The binder covers a patch of Cu-Zn superoxide dismutase from Alphaproteobacteria built around two strand segments and the turn that joins them. Loops border the patch, adding a mixture of nonpolar, polar and charged side chains.

Target sequence: MKYSIFAMTLSASAMLAGCATTQGESAEGVAPTSATAVLLAADGSSRGEARVTEASDGLHVMVDAKGLTPGMHAVHVHGTGNCTPPDFTSAGGHWNPSGRQHGRDNPAGMHMGDMPNMIAGADGSGQMEYVIPGARLGSGGMPMLDADGAAIVIHAQADDNRSDPAGNAGGRVACGVISGG

Starting binder, a 63-residue minibinder: QFDEVKFYDFLKKEKKKNPLARIIYIQAISNPKELEEYYKLFKKASPGSFMKKFYDDDDDDDD

Folding the sequences together gives this model.
């Protein structure tokens, strides 16, 4: 109704500030429990998306990727929320709050950001789901979204699950900043 | 010789209409290093239906 449109215009002045995250106490009283990343290649083309959802058992990571070469690709959480092309070195190393070595099969591993490989089909699309045990998104002593943020990075090749610092996974072919809601 | 991309693509096609393929697909996207073991389980559980659909892609190449 026309009254609703008028209220939405009033929202543009007060409710943008009030219903938006800043005045709705979302920043103060509630750590984020979900986040997303838009995955981009160096040329800005889409490589899909990721979602991170906090649950009692840890952080549930879901990746829905496209535009990849067929086969296995490493996927990691990196410790800096910055995806500057072309090489995405701005995302830093793997998320590693406990100071461990790389590798799910390394006795001195693993990084908290180390995840299983993702397979891409012949059409270049793939999906991955993984639970990072005990991890939290914005709360606790070692949240994924700390002051430096975090990023999802897809690599050119498979993670060998053992070799420090990155599993010999090759270059970074997609990157997405993890952004809480 | 196990072709992981081919099996993954087969699972993606079949998951909407084959409940076993859907279950195996979910395991494959969570645990891809075990994909060959999932292939063996799928083949054992659905040999007729799986073999026909999978072979139609392979048998064309073998001729």
């Amino acid at each position: 109704m026309k009254y609703s449109i008028f209220a939405m215009t009033l929202s543009a002045s007060a409710m943008l500030a009030g219903c938006a995250t800043t005045q709705g106490e979302s920043a103060e009283g509630v750590a984020p429990t979900s986040a997303t990343a838009v995955l981009l290649a160096a040329d800005g083309s889409s490589r899909g998306e990721a979602r991170v959802t906090e649950a009692s058992d840890g952080l549930h990571v879901m990746v829905d990727a496209k535009g990849l070469t067929p086969g296995m690709h490493a996927v990691h959480v990196h410790g800096t929320g910055n995806c500057t092309p072309p090489d995405f070195t701005s995302a830093g190393g793997h998320w590693n709050p406990s100071g461990r070595q790389h590798g799910r099969d390394n006795p001195a591993g693993m990084h908290m950001g180390d995840m299983p490989n993702m397979i891409a089909g012949a059409d270049g699309s793939g999906q991955m789901e993984y639970v990072i045990p005990g991890a939290r998104l914005g709360s606790g002593g070692m949240p994924m979204l700390d002051a430096d943020g975090a990023a999802i990075v897809i690599h050119a090749q498979a993670d060998d699950n053992r070799s420090d610092p990155a599993g010999n996974a090759g270059g970074r072919v997609a990157c997405g900043v993890i952004s809480g809601g | 010789q196990f072709d992981e991309v081919k099996f993954y693509d087969f699972l993606k096609k079949e998951k909407k209409k084959n409940p076993l393929a859907r279950i195996i697909y979910i395991q494959a996207i969570s645990n891809p290093k075990e994909l060959e073991e999932y292939y063996k389980l799928f083949k054992k559980a659905s040999p007729g239906s799986f073999m026909k659909k999978f072979y139609d892609d392979d048998d064309d190449d073998d001729d």

All structures and binding outcomes here are computed predictions, not measurements.

At the start, the binder's first helix lays E4, V5, Y8, D9 and K12 along the target's I119 to Q127, also reaching P70 and M72. Its second helix brings Y25 and I29 to the target's Q127 and E129, and the following loop sets P32 and K33 against the target's loops. Each trial makes one mutation in the incumbent, the best design so far, and is compared with it.

## Trial 1: K33D

In silico, K33D should greatly raise affinity for the target. The binder's loop residue K33 forms a salt bridge with the target's D105. Aspartate gives that up and hydrogen bonds to the target's N117 and N161 instead. The binder's P32 also gains contact with the target's I119, while its Y8 loses contact with G126.

A short carboxylate can accept hydrogen bonds from both asparagine amides with little loss of freedom, which plausibly outweighs a salt bridge at the tip of a flexible lysine. K33D is carried forward in the new incumbent.

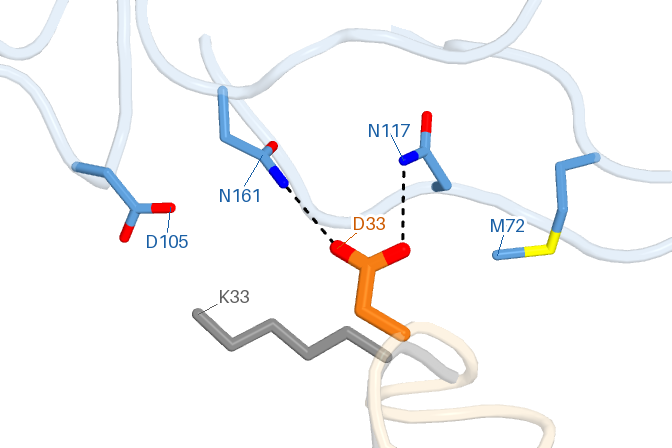
K33D beside the target's M72, D105, N117 and N161, with the old side chain gray, the new one orange and target residues blue. These views use one predicted model apiece and draw its polar contacts as dashes; the description keeps to bonds found in a majority of the models.

## Trial 2: I29T

Predicted binding of the target deteriorates after I29T. On the binder's second helix, I29 rests against the target's Q127 and E129 and makes a backbone-to-backbone hydrogen bond with E129. Threonine keeps that bond and the Q127 contact but no longer packs against E129. Although both partners are polar, their side chains have nonpolar stems, which the larger isoleucine probably covers better. The incumbent keeps I29.

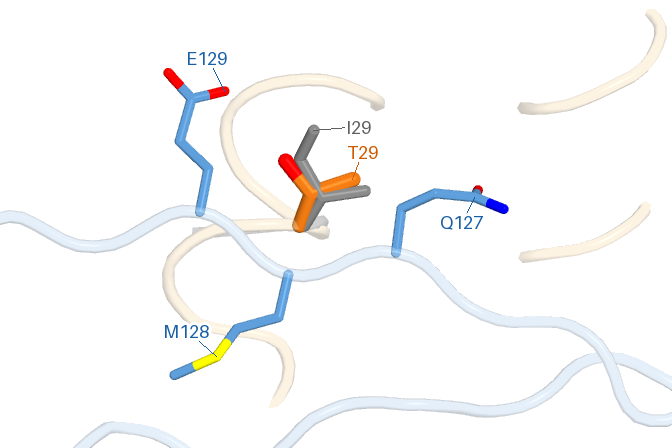
I29T with the target's Q127, M128 and E129.

## Trial 3: D9Q

With D9Q, the computed affinity for the target falls steeply. D9, on the binder's first helix, touches the target's G121 and hydrogen bonds to the backbone of A122. The glutamine variant cannot be placed reliably on the target, so its contacts are unknown.

In the starting design D9 lies close to the target's D123, so removing its charge might look attractive. The result suggests that a short acceptor fitted to the backbone of this turn matters more than any repulsion. D9 stays.

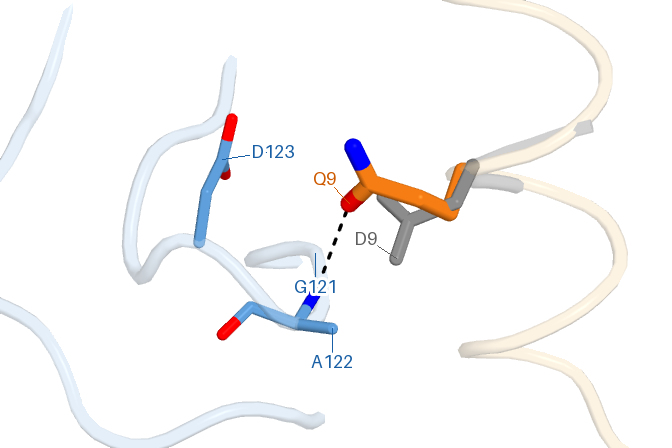
D9Q near the target's G121, A122 and D123.

## Trial 4: D33H

Modelled binding to the target, given D33H, drops sharply. The binder's D33 bonds to both N117 and N161 of the target, whereas histidine makes no lasting contact, and the neighboring P32 loses its contact with I119. Imidazole can form hydrogen bonds, but its shape and lack of negative charge seem to make it a poor substitute here. The mutation is discarded.

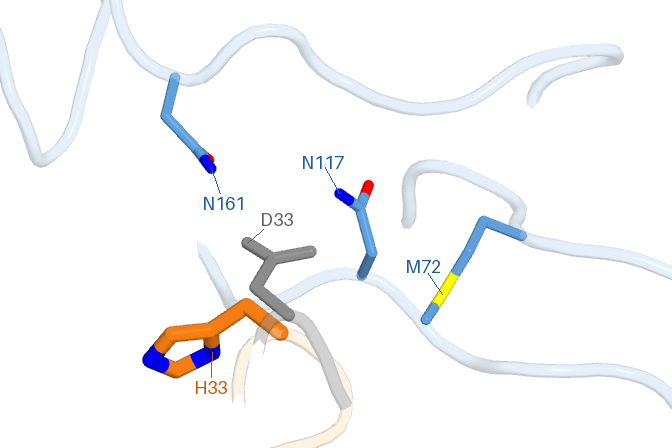
D33H with the target's M72, N117 and N161.

## Trial 5: D33Y

In silico, D33Y should lower affinity for the target. Tyrosine lies against the target's R104, P116 and N161 and keeps a hydrogen bond to N161, but the bond to N117 is gone. The binder's E4 also loses contact with the target's I119. The added ring surface apparently cannot repay the loss of the carboxylate and its paired bonds, and the incumbent is unchanged.

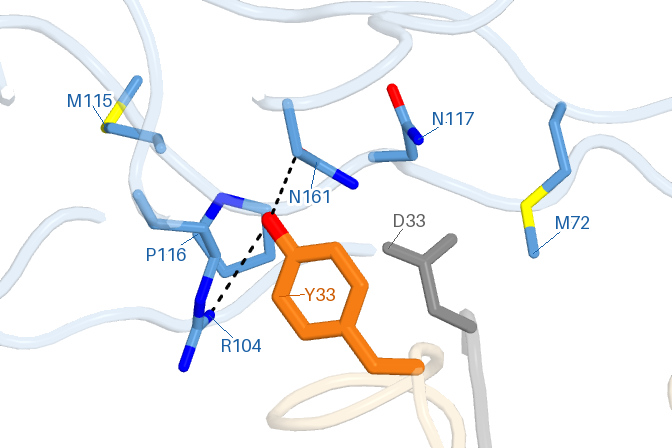
D33Y among the target's M72, R104, M115, P116, N117 and N161.

## Trial 6: Y25A

After Y25A, predicted binding deteriorates severely. Y25 reaches from the binder's second helix to hydrogen bond with the target's Q127. Alanine has neither the length nor the hydroxyl for this, and the variant yields no trustworthy bound arrangement. The lost bond is one likely cause, though the ring may also support the binder's own fold, and this mutation cannot separate the two. Y25 is retained.

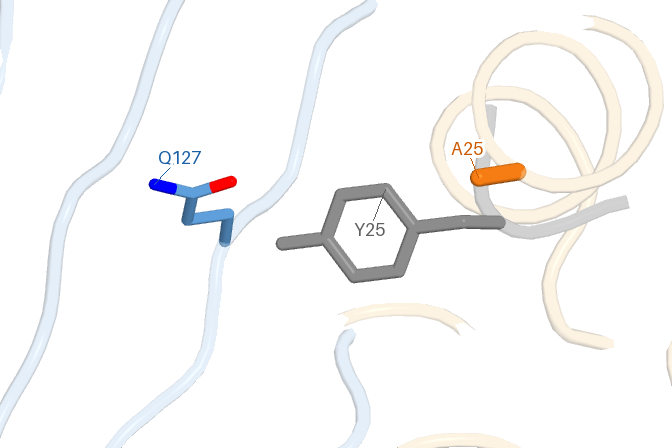
Y25A and the target's Q127.

## Trial 7: V5L

With V5L, the expected affinity falls a long way. The binder's V5, on the first helix, nestles against the target's P70, G121 and A122. Leucine is only one carbon larger, yet the model no longer settles on a complex.

These small target residues let the helix approach closely. Leucine branches farther from its backbone than valine does and may hold the helix away, although there are no dependable new contacts to confirm it. The incumbent keeps V5.

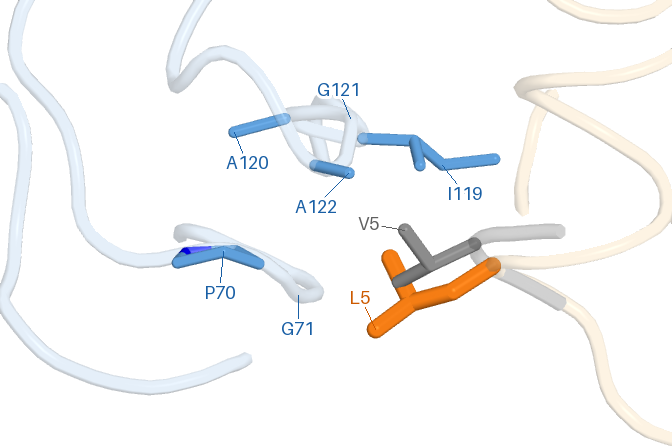
V5L against the target's P70, G71, I119, A120, G121 and A122.

## Trial 8: I29A

Computed binding, given I29A, drops heavily. Alanine removes most of the binder side chain that covers the target's Q127 and E129, and the variant's position on the target becomes uncertain. Isoleucine, threonine and alanine thus fare progressively worse as they shrink. Alanine could in principle still make the backbone bond to E129, so the inference is that side-chain bulk is needed to hold this helix in place. I29 remains.

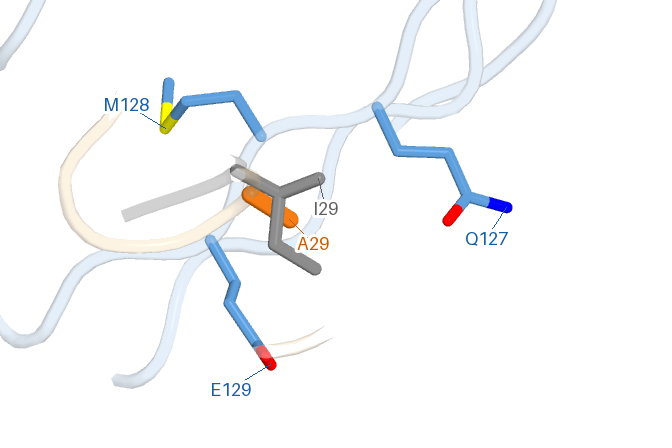
I29A beside the target's Q127, M128 and E129.

## Trial 9: V5W

In silico, V5W should lower affinity drastically. It puts a large indole where the binder's valine meets the target's P70, G121 and A122, and no credible docking emerges. Together with the leucine result, this points to a site with little spare room, where hydrophobicity alone is not enough. The mutation is not kept.

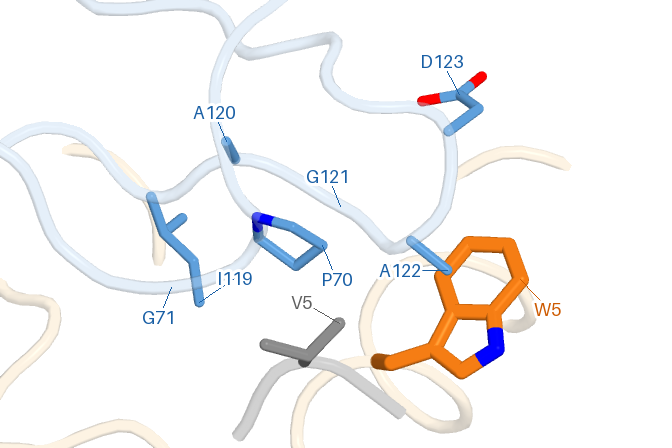
V5W, with the variant laid onto the earlier design's pose, near the target's P70, G71 and I119 through D123.

## Trial 10: D33F

The binder's predicted hold on the target deteriorates after D33F. Phenylalanine touches the target's N161 but cannot hydrogen bond to it or to N117, and the binder's E4 again loses contact with I119. Both phenylalanine and tyrosine cost less than histidine, perhaps because they keep some contact with the target. Neither matches aspartate, which stays.

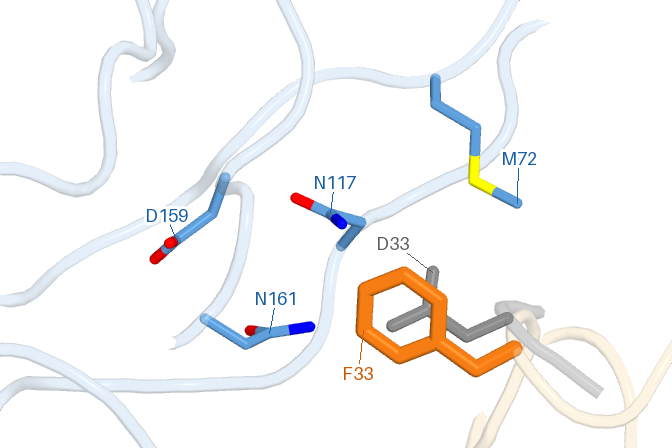
D33F with the target's M72, N117, D159 and N161.

## Trial 11: K12R

With K12R, the modelled affinity stays about where it was. K12, on the binder's first helix, forms a salt bridge with the target's D123 and a hydrogen bond to S125. Arginine preserves both and adds a bond to the S125 backbone, while the binder's Y8 regains contact with G126. The extra contacts bring no clear benefit, suggesting that either long, positive side chain does the job. The incumbent keeps K12.

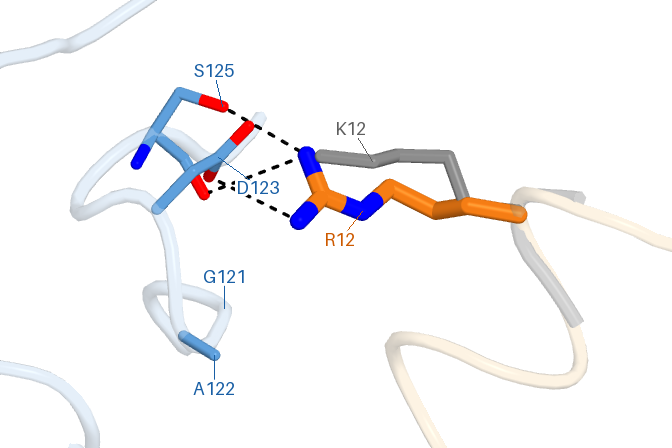
K12R near the target's G121, A122, D123 and S125.

## Trial 12: E4K

Predicted binding, given E4K, stays essentially level. E4, near the start of the binder's first helix, leans on the target's M72 and I119. Lysine keeps only the M72 contact, and the binder's Y8 loses its hydrogen bond to the backbone of Q127. Neither residue at position 4 has a charged partner on the target, which may explain why reversing the charge matters so little. E4 is left in place.

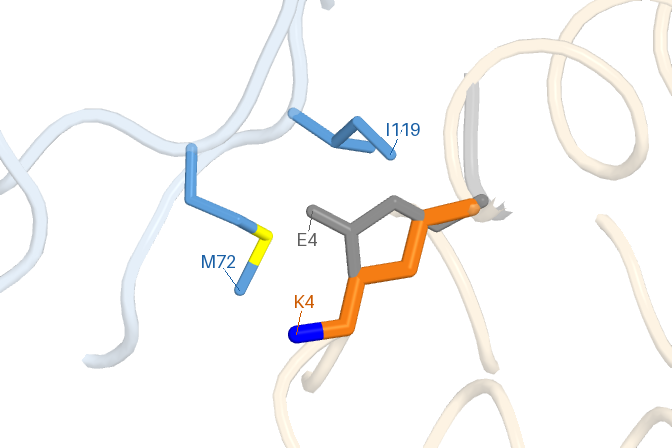
E4K beside the target's M72 and I119.

## Trial 13: D33N

In silico, D33N should substantially lower affinity. Asparagine keeps the hydrogen bond to the target's N117 but loses the one to N161, and the binder's P32 trades contact with I119 for contact with P116.

The two side chains are almost the same size, so this is the cleanest evidence that the carboxylate itself matters. The amide removes the charge and turns one acceptor into a donor. The contacts do not explain why it fares worse than the bulky phenylalanine and tyrosine. D33 is kept.

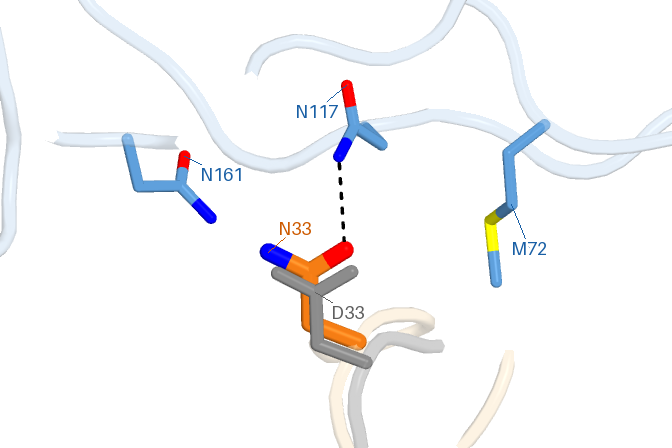
D33N with the target's M72, N117 and N161.

## Trial 14: P32A

Computed binding of the target improves after P32A. In the incumbent, the binder's loop residue P32 contacts the target's M72, N117, M118 and I119. Alanine keeps all but N117, and three contacts appear elsewhere: the binder's Y8 with G126, its N31 with P116 and its L35 with I119.

Removing the proline ring trims the side chain and frees the backbone, which may let the loop and the start of the third helix settle closer. P32A joins K33D in the new incumbent.

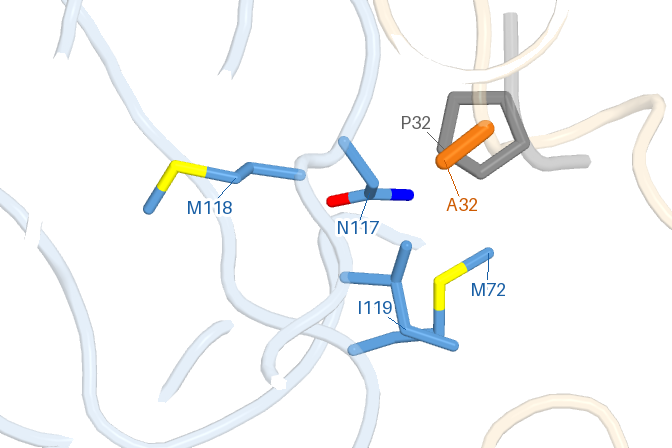
P32A against the target's M72, N117, M118 and I119.

## Trial 15: D63Q

With D63Q, the expected affinity is practically unchanged. Position 63 ends the binder's acidic tail, and neither aspartate nor glutamine engages the target consistently. Removing one charge away from the interface would not be expected to do much, and the incumbent stands.

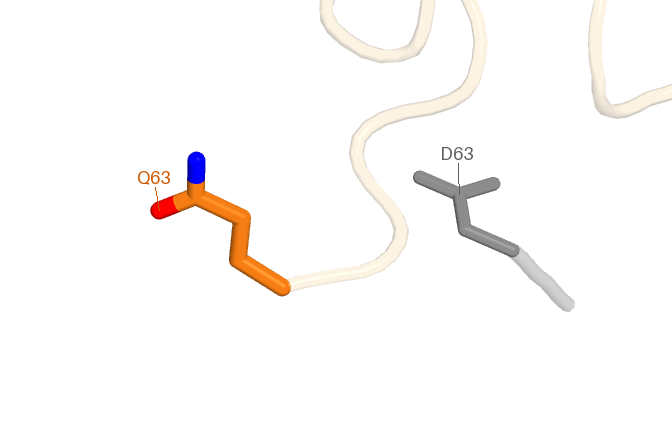
D63Q, with the old binder laid onto the new pose and no target residue close enough to be drawn.

## Trial 16: I26R

Modelled binding, given I26R, stays roughly level. I26, on the binder's second helix, has no regular partner on the target, while arginine reaches E129 and forms a salt bridge. Meanwhile the binder's Y8 loses contact with G126 and its L35 with I119. Those losses may offset the gain, or an ion pair at the edge of the site may be worth little in water. The mutation is not carried forward.

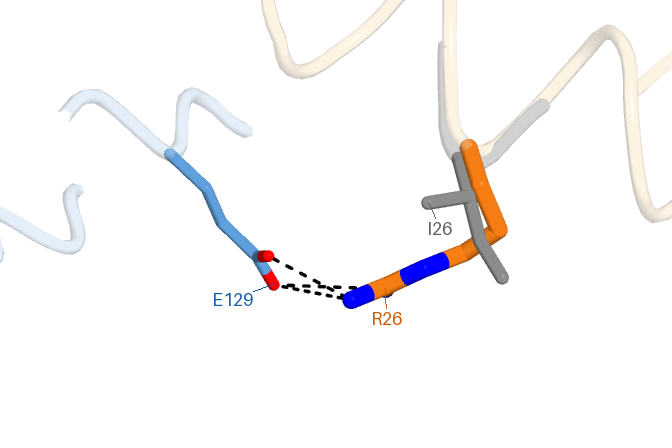
I26R and the target's E129.

## Trial 17: A32L

In silico, A32L should lower affinity by a wide margin. Leucine still touches the target's M118 and I119 but loses M72. The binder's K12 gains a bond to the S125 backbone and its D33 a contact with P116, yet V5 loses A122, Y8 loses A120 and I29 loses Q127.

Losses across both helices suggest that the larger side chain wedges the binder out of its seat. This fits alanine also outperforming proline, and A32 stays.

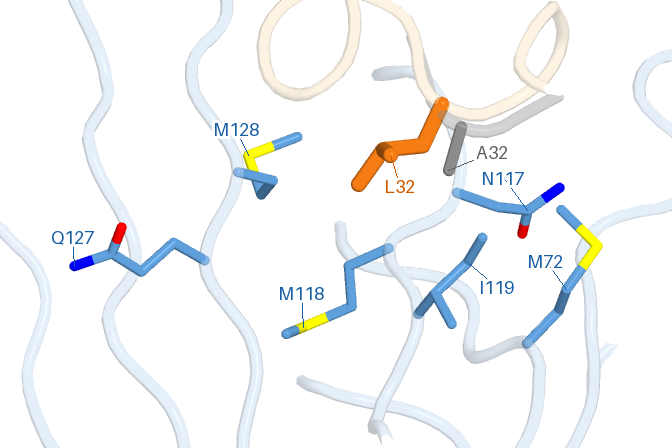
A32L among the target's M72, N117, M118, I119, Q127 and M128.

## The best design

The best design carries K33D and P32A. It is predicted to bind far better than the starting binder, and its interface is modelled with confidence.

Final sequence: QFDEVKFYDFLKKEKKKNPLARIIYIQAISNADELEEYYKLFKKASPGSFMKKFYDDDDDDDD

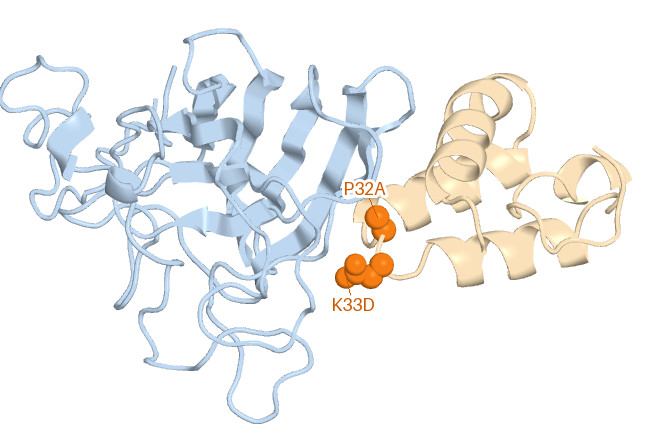
The whole final complex, with the target pale blue, the binder pale orange and the side chains that differ from the start as orange spheres.

## What this target wants

The predictions favor a close fit with precisely placed polar groups. At binder position 33 they favor aspartate, which hydrogen bonds to the target's N117 and N161 and, in the final complex, also forms a salt bridge with R104. Lysine, asparagine, histidine, tyrosine and phenylalanine all fare worse. Position 32 is best kept small, with alanine against the target's M72, M118 and I119, flanked by the binder's N31 on P116 and L35 on I119.

On the binder's first helix, the predictions favor compact valine at 5 against P70, G121 and A122, and aspartate at 9 for the A122 backbone. Lysine or arginine at 12 serves the target's D123 and S125. The binder's Y8 spans I119 to Q127 and looks central, though it is never mutated. On the second helix, they favor tyrosine at 25 to reach Q127 and the full bulk of isoleucine at 29 over Q127 and E129.

The charge changes tried at binder positions 4, 26 and 63 make little predicted difference. The changes to avoid are enlarging 5 or 32, shrinking 25 or 29, and giving up the short carboxylates at 9 and 33.